The target is the fluoride-specific ion channel FluC from Cyanophyceae.

Target sequence: MLDLGMRGAIAISLGAVFGALSRYFVTLLFNLLFTTTFPLGTFVINLTGCIGIGFVTTLLGAQLTSLSPDVKLLLVTGFMGSYTTFSTYGLETFALLQSAQTGRAIAYWLGSAVAALPCVYLGVSLARWGQSL

Starting nanobody, numbered sequentially along its chain: QVQLQESGGGLVQAGGSLRLSCAASGTIDIIKYMGWYRQAPGKERELVAGIKIFGITDYADSVKGRFTISRDNAKNTVYLQMNSLKPEDTAVYYCAVIIQKGVYVHDSEDYWGQGTQVTVSS

This is the structural model for those sequences.
């Protein structure tokens, strides 16, 4: 009981460290490479996270979850939980509105939301295609 | 705080050359963009040339082949070499710098120079 709870916490913690660091460096890289006020860093992170979650959860389906619950905790709760960000997405939308860039704010706000589901579907489809090989 | 020091403007005859400099000083994290804009009397400010982090350049069509932008990252300085100057190039030239102070796009800050007059006489 205590050992099982500690394994879950360690798995989540390891995934969270790499997820947070990945978000930090990817966000910084995109925002250095581009001078646009569109939040490309967070946009790429959240959409690639949607692809990733669709892929990982499909591979770790009921038949594959016998592999290890710790792997699912590490990848989904830990990594994806810290890699993507809803709060920064909201903040960056607000910052665009505050700077009177309403068109760009709407494009980012709705574009992220609209693209999220197709990105998850893409991840699911890639995992299913890989399983048929 | 960031300060921009522009130099190199002045009066020159058509066909002549000038070299503008803009040095950034102060608390500088990462300069992701340095560029030159110009504003002639009665006209809107327009991009002349820009240079991004890692050296990617962009030029207005009216100055391609005549102007060359470069940056010295060790000195936080951008240069604009202006050759084959025309009377139409007469304007106040402004240095512009974008500094990334944090991770996110809204942590970028724009800084502008005071402007330097370039006058091309025919």
């Amino acid at each position: 009981m205590l050992d099982l709870g500690m394994r879950g916490a360690i798995a989540i913690s390891l995934g969270a460290v790499f997820g947070a660091l990945s978000r930090y460096f990817v966000t910084l890289l995109f925002n250095l490479l581009f001078t646009t006020t569109f939040p490309l860093g967070t946009f790429v992170i959240n959409l690639t996270g949607c692809i990733g979650i669709g892929f990982v959860t499909t591979l770790l389906g009921a038949q594959l979850t016998s592999l290890s619950p710790d792997v699912k905790l590490l990848l989904v709760t830990g990594f994806m939980g810290s890699y993507t960000t809803f709060s920064t997405y909201g903040l960056e939308t607000f910052a665009l509105l505050q700077s009177a860039q309403t068109g760009r704010a709407i494009a980012y706000w709705l574009g992220s939301a609209v693209a999220a589901l197709p990105c998850v579907y893409l991840g699911v489809s890639l995992a299913r295609w890989g399983q048929s090989l | 705080q960031v300060q921009l020091q522009e130099s190199g403007g002045g009066l020159v005859q058509a066909g002549g050359s000038l070299r503008l400099s803009c040095a950034a000083s102060g608390t500088i994290d990462i300069i992701k963009y340095m560029g030159w804009y110009r504003q002639a009397p009665g006209k809107e400010r327009e991009l002349v040339a820009g240079i991004k982090i890692f050296g990617i350049t962009d030029y207005a069509d009216s100055v391609k082949g005549r102007f060359t932008i470069s940056r010295d990252n060790a000195k936080n300085t951008v240069y604009l070499q202006m050759n084959s100057l025309k009377p139409e190039d007469t304007a106040v030239y402004y240095c512009a710098v974008i500094i990334q102070k944090g991770v996110y796009v809204h942590d970028s800050e724009d800084y502008w120079g005071q402007g330097t007059q370039v006058t091309v006489s025919s």

All structures and binding effects described here are predicted by computation, not measured in a laboratory.

Problem 1. In the nanobody's CDR3 loop, Ile98 rests against target Thr35. What does Ile98→Pro do?

Solution. Predicted affinity decreases sharply, and the variant cannot be placed reliably on the target. Proline restricts the backbone and removes an amide hydrogen, so it may distort the base of CDR3. Ile98 stays.

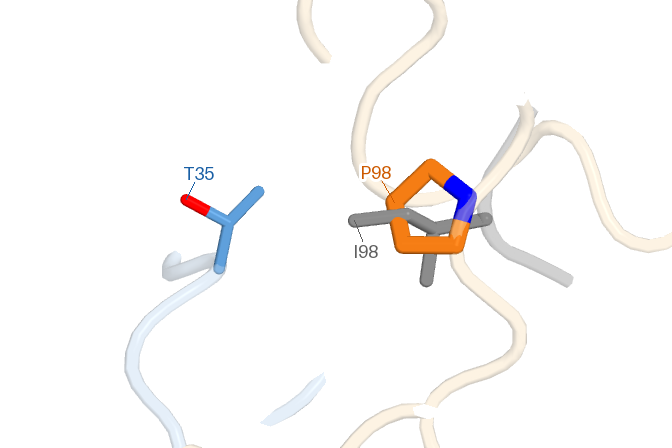
Ile98→Pro is laid onto the earlier pose, with the old side chain gray, the new one orange and target Thr35 blue. The close-ups each come from a single predicted structure, whose polar contacts are dashed; a bond that most other predictions lack is treated as absent in the text.

Problem 2. Lys52 in CDR2 only grazes target Leu33 and Thr35. How does Lys52→Leu fare?

Solution. Predicted binding is essentially unchanged. The leucine brushes target Leu32, Leu33 and Thr35, probably too lightly for its hydrophobicity to matter. The starting nanobody remains the best design so far.

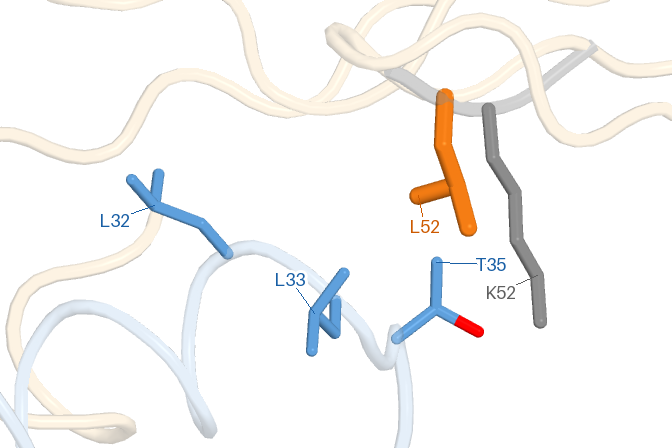
Lys52→Leu is shown beside target Leu32, Leu33 and Thr35.

Problem 3. Tyr33 in CDR1 lies against target Thr35, while Ile53 in CDR2 just reaches target Leu32. What follows from combining Tyr33→Asn and Ile53→Thr?

Solution. The pair is predicted to weaken binding greatly, and no dependable complex emerges. Both new residues are smaller and polar, so lost packing surface is a plausible cause, although this round cannot separate their effects. Neither is kept.

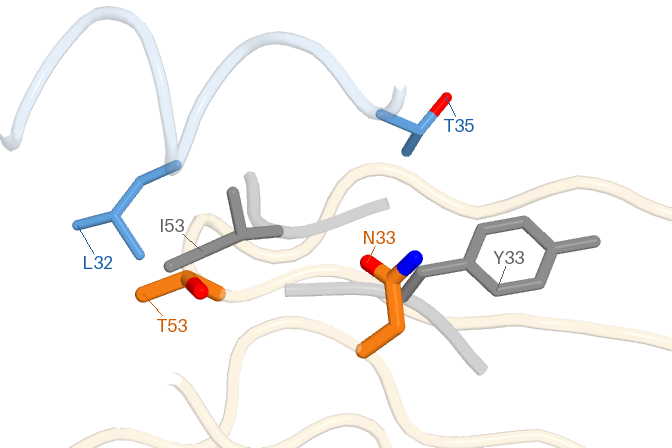
Tyr33→Asn and Ile53→Thr appear with target Leu32 and Thr35.

Problem 4. In CDR3, Val103 sits against target Tyr24, Thr27 and Leu28, with a backbone hydrogen bond to target Asn31. Its neighbour Tyr104 meets target Thr27 and Thr88. What happens with Val103→Ile plus Tyr104→Ala?

Solution. Predicted binding is greatly reduced, with the nanobody's position left uncertain, and both mutations are dropped. Alanine removes a ring that bridges two target helices, which seems more disruptive than isoleucine's one extra carbon, but neither mutation is tested alone.

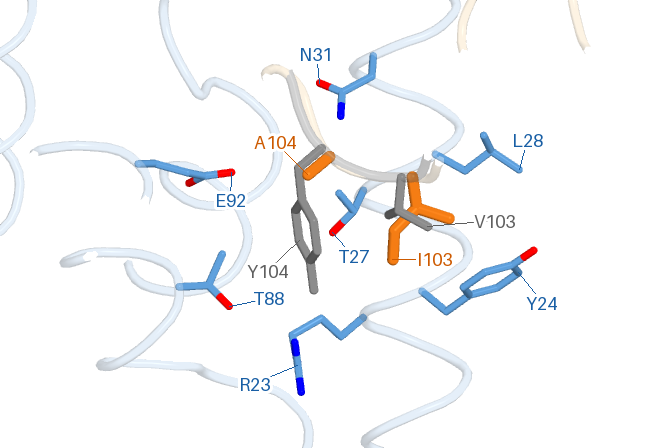
Val103→Ile and Tyr104→Ala are drawn among target residues including Tyr24, Thr27, Leu28, Asn31 and Thr88.

Problem 5. The nanobody's Tyr33 leans on target Thr35. What is the effect of Tyr33→Thr alone?

Solution. Predicted affinity decreases, and the model settles on no trustworthy arrangement. Threonine keeps a hydroxyl but lacks the ring, suggesting that tyrosine's reach and broad surface matter, which also fits round 3. Tyr33 is retained.

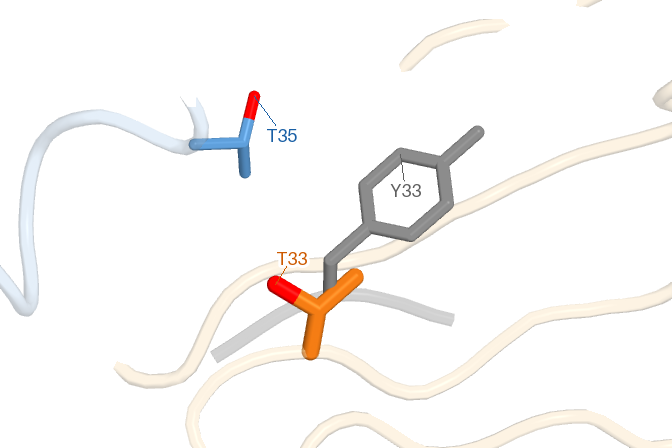
Tyr33→Thr is shown next to target Thr35.

Problem 6. The nanobody's Lys52 skims target Leu33 and Thr35, and its Val103 covers target Tyr24, Thr27 and Leu28. How does Lys52→Leu with Val103→Leu compare?

Solution. Predicted affinity increases, and this becomes the best design so far. Leu103 keeps the same three partners and the backbone hydrogen bond to target Asn31, while Leu52 remains peripheral. Elsewhere, the nanobody's Phe54 gains contact with target Leu32, while its Gln100 and Val105 lose their packing with target Leu32 and Asn31, respectively. Since Lys52→Leu alone is neutral, Leu103 probably supplies the gain, its longer side chain fitting this largely nonpolar helix face better.

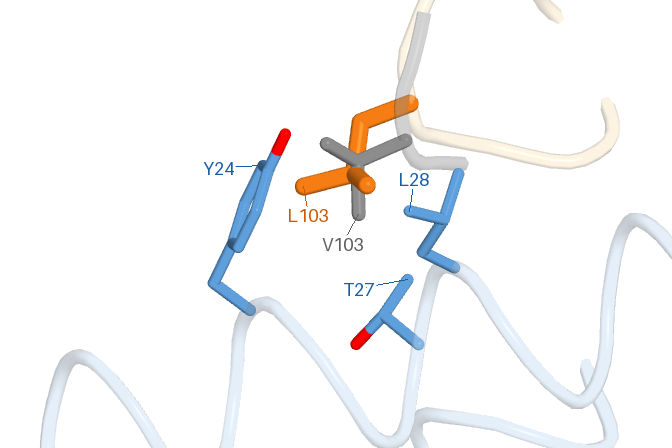
Val103→Leu is shown against target Tyr24, Thr27 and Leu28.

Problem 7. Gln100 in CDR3 now makes only glancing contact with target Asn31. What does Gln100→Met do?

Solution. The mutation is predicted to strengthen binding and is carried forward. Met100 settles against target Asn31 and Leu32. The nanobody's Lys32 also gains a hydrogen bond to target Asn31, though its Phe54 loses its hold on target Leu33. A flexible, nonpolar side chain probably suits the exposed target leucine better than a polar amide does.

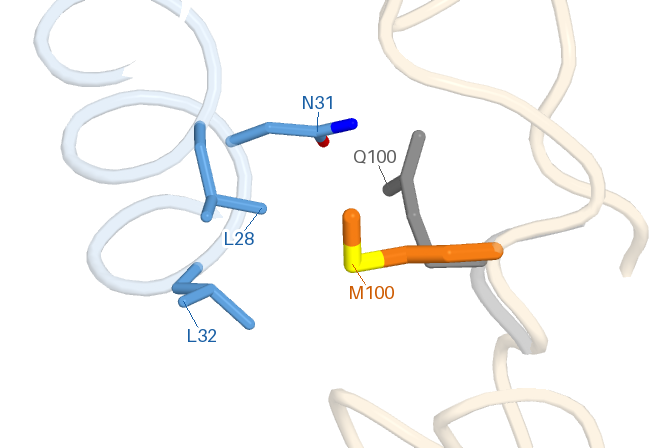
Gln100→Met appears with target Leu28, Asn31 and Leu32.

Problem 8. Gly102 in CDR3 lies just within reach of target Asn31. How does Gly102→Asp affect the design?

Solution. Predicted affinity decreases steeply, and no clear binding geometry remains. The loop may need a backbone shape that glycine adopts easily, or there may be no room for a charged side chain so near the helix. Gly102 stays.

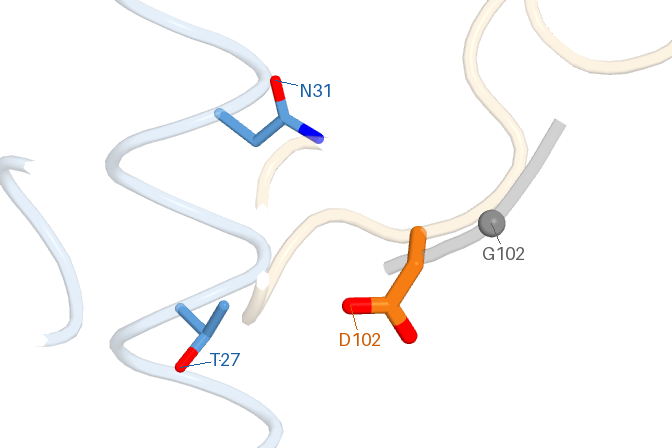
Gly102→Asp is overlaid on the earlier pose near target Thr27 and Asn31.

Problem 9. In the best design so far, Leu52 rests on target Leu33. What comes of Leu52→Ile?

Solution. Predicted binding is about the same, so Leu52 is kept. Ile52 also contacts target Leu33, and the nanobody's Phe54 regains its contact with that residue. The site appears indifferent to where the side chain branches.

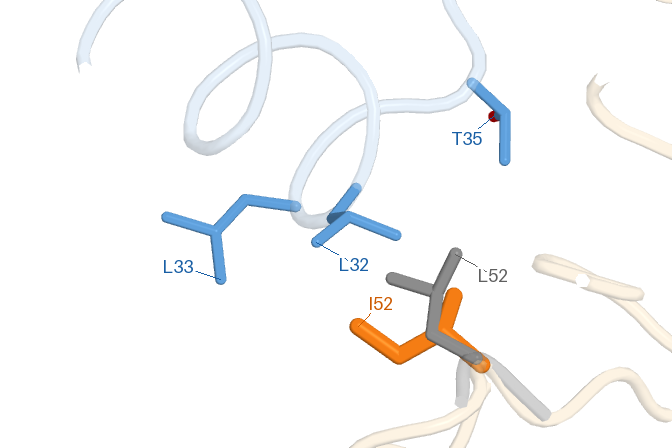
Leu52→Ile is drawn beside target Leu32, Leu33 and Thr35.

Problem 10. Val105 in CDR3 presses against Thr37 in a target loop. What does Val105→Thr change?

Solution. Predicted binding is much reduced, and the complex cannot be modelled with confidence. Threonine has nearly valine's shape but swaps a methyl for a hydroxyl, which may lose its surrounding water without finding a hydrogen-bond partner. Val105 remains.

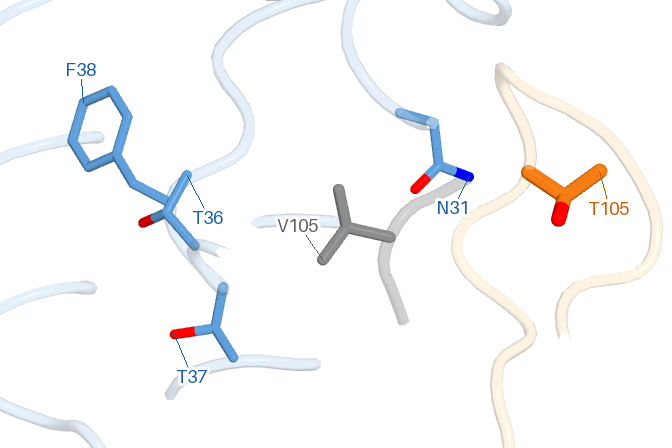
Val105→Thr is placed on the earlier pose with target Asn31, Thr36, Thr37 and Phe38.

Problem 11. The nanobody's Leu52 contacts target Leu33, and its Leu103 lies across target Tyr24, Thr27 and Leu28. What results from Leu52→Asp with Leu103→Gly?

Solution. Together they are predicted to weaken binding severely, leaving no reliable placement, and both are discarded. Glycine strips away the side chain covering the helix and may loosen CDR3. The new charge beside target Leu33 could also contribute.

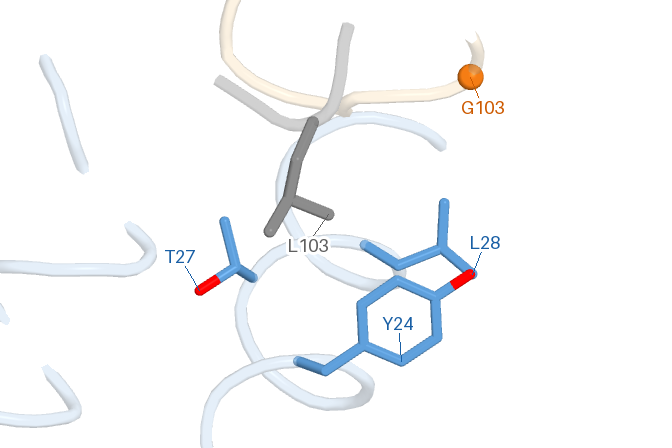
Leu103→Gly is superimposed on the earlier pose by target Tyr24, Thr27 and Leu28.

Problem 12. With the nanobody's Leu52 still against target Leu33, what does Leu52→Asn do?

Solution. Predicted binding is improved, and Asn52 joins the best design so far. It only brushes target Leu32 and Leu33, but the nanobody's Ile53 now meets target Leu32, and its Phe54 regains target Leu33. The benefit may be indirect, with asparagine letting CDR2 seat its hydrophobic residues better. That Phe54 contact also returns in round 9 without benefit, so it is unlikely to be the whole explanation.

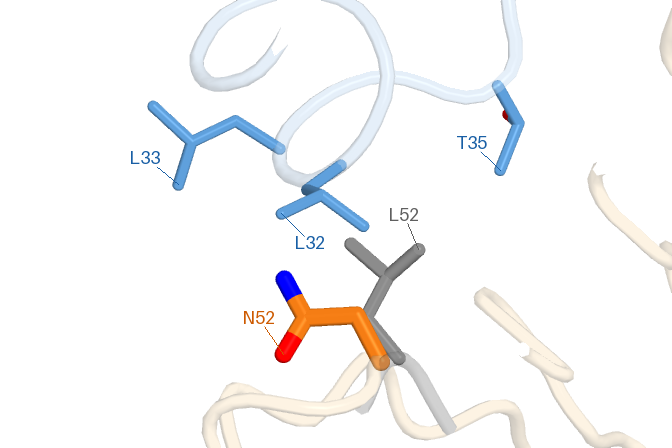
Leu52→Asn is shown with target Leu32, Leu33 and Thr35.

Problem 13. Lys32 in CDR1 forms hydrogen bonds to the backbone of target Asn31 and Phe34, and to the Asn31 side chain. How does Lys32→Asn fare?

Solution. Predicted affinity decreases greatly, and the binding mode becomes uncertain. Asparagine can donate hydrogen bonds, but it is probably too short to reach these partners. It also lacks the positive charge that suits exposed carbonyl oxygens at the end of a helix. Lys32 is kept.

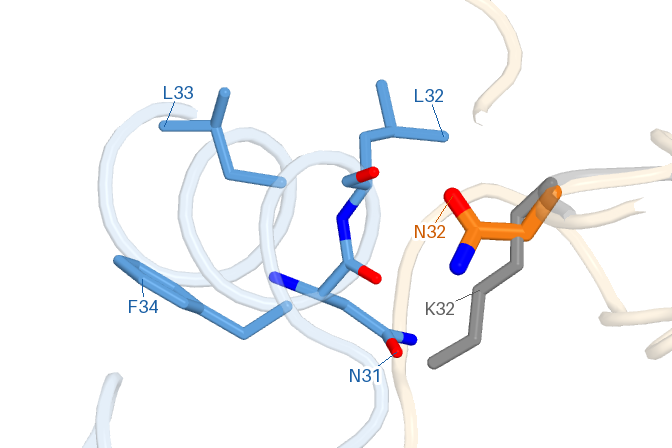
Lys32→Asn is laid onto the earlier pose near target Asn31, Leu32, Leu33 and Phe34.

Problem 14. The nanobody's Leu103 touches target Tyr24, Thr27 and Leu28, and its backbone bonds to target Asn31. What does the reversal Leu103→Val do in this setting?

Solution. It is predicted to weaken binding, so Leu103 stays. Valine keeps the same partners, and target Asn31 gains packing from the nanobody's Lys32 and a backbone hydrogen bond from its Gly102. However, the nanobody's Ile53 slips off target Leu32. As in round 6, leucine seems to fill the site better, even though both side chains touch the same residues.

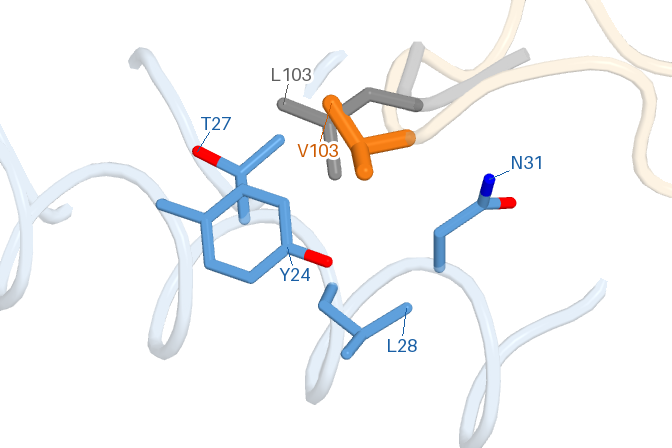
Leu103→Val appears against target Tyr24, Thr27, Leu28 and Asn31.

Problem 15. Phe54 in CDR2 lies over target Leu32 and Leu33. What is the effect of Phe54→His?

Solution. Predicted binding is sharply reduced. His54 scarcely reaches either leucine, and the nanobody's Ile53 loses target Leu32, although its Gly102 gains a backbone hydrogen bond to target Asn31. The smaller, more polar ring is probably a poor match for this greasy patch. Phe54 is retained.

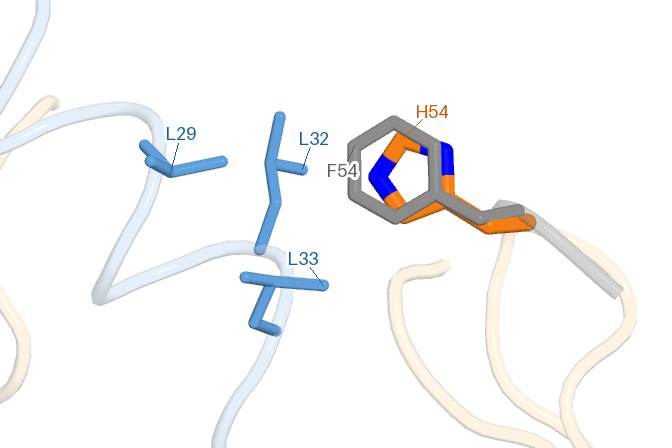
Phe54→His is drawn with target Leu29, Leu32 and Leu33.

Problem 16. The nanobody's Lys32 still hydrogen-bonds to target Asn31 and Phe34. What happens with Lys32→Trp?

Solution. Predicted affinity decreases by a wide margin, with no credible complex to inspect, and the mutation is rejected. A rigid, bulky ring probably cannot reproduce lysine's hydrogen bonds. Together with round 13, this suggests a need for a slender, positively charged donor.

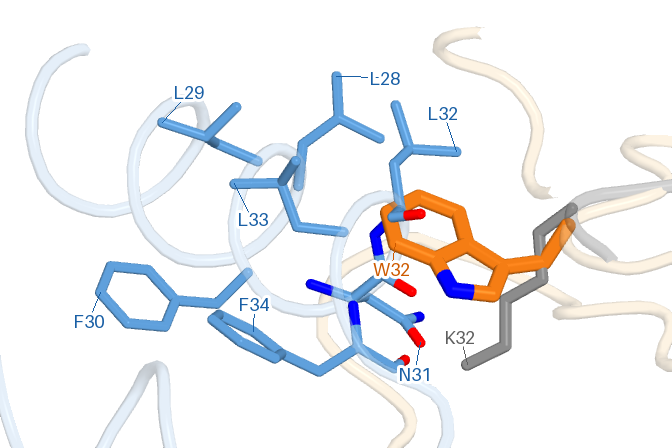
Lys32→Trp is overlaid on the earlier pose beside target residues Leu28 through Phe34.

Problem 17. In CDR3, Gly102 grazes target Asn31, and Leu103 sits on target Tyr24, Thr27 and Leu28. How does Gly102→Ala with Leu103→Phe turn out?

Solution. The combination is predicted to weaken binding greatly, and the nanobody has no well-defined position. Alanine may strain the loop, as aspartate may in round 8, or phenylalanine may be too bulky for the site. The two effects cannot be separated, and neither mutation is kept.

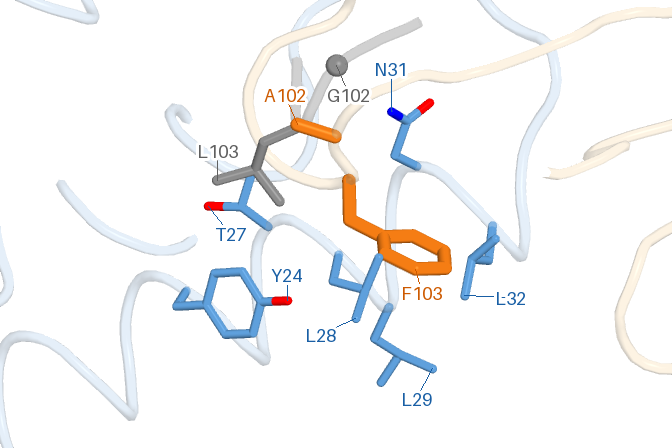
Gly102→Ala and Leu103→Phe are set on the earlier pose among target residues including Tyr24, Thr27, Leu28 and Asn31.

The best design overall comes from round 12 and carries Lys52→Asn, Gln100→Met and Val103→Leu relative to the start. Its predicted binding is greatly improved, and its interface is modelled with confidence.

Final sequence: QVQLQESGGGLVQAGGSLRLSCAASGTIDIIKYMGWYRQAPGKERELVAGINIFGITDYADSVKGRFTISRDNAKNTVYLQMNSLKPEDTAVYYCAVIIMKGLYVHDSEDYWGQGTQVTVSS

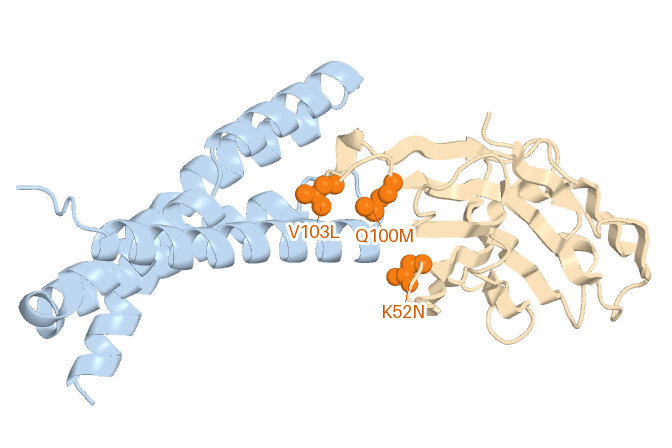
The final complex shows the target in pale blue and the nanobody in pale orange, with the side chains that differ from the start as orange spheres.

The predictions favor a binder that covers the target's largely nonpolar helix surface from Tyr24 to Leu33 with hydrophobic side chains: leucine at 103, methionine at 100, isoleucine at 53 and phenylalanine at 54. They also favor hydrogen bonds at the end of that helix, from the binder's Lys32 to target Asn31 and Phe34, and from its Leu103 backbone to target Asn31. At peripheral binder position 52, asparagine is preferred to leucine, apparently because it helps its neighbours fit.

Around this core, the modelled binder holds Tyr33 and Ile98 against target Thr35, Val105 against target Thr37, and Tyr104 against target Thr27 and Thr88. Its His106 meets target Leu91 and Ala95 but is never varied.

In the binder, the predictions argue against replacing Lys32, shrinking Tyr33 or Leu103, making position 54 or 105 more polar, and putting proline at 98 or aspartate at 102. Removing the ring at 104, adding one at 103 and placing alanine at 102 also look unfavorable, though that evidence comes only from paired mutations.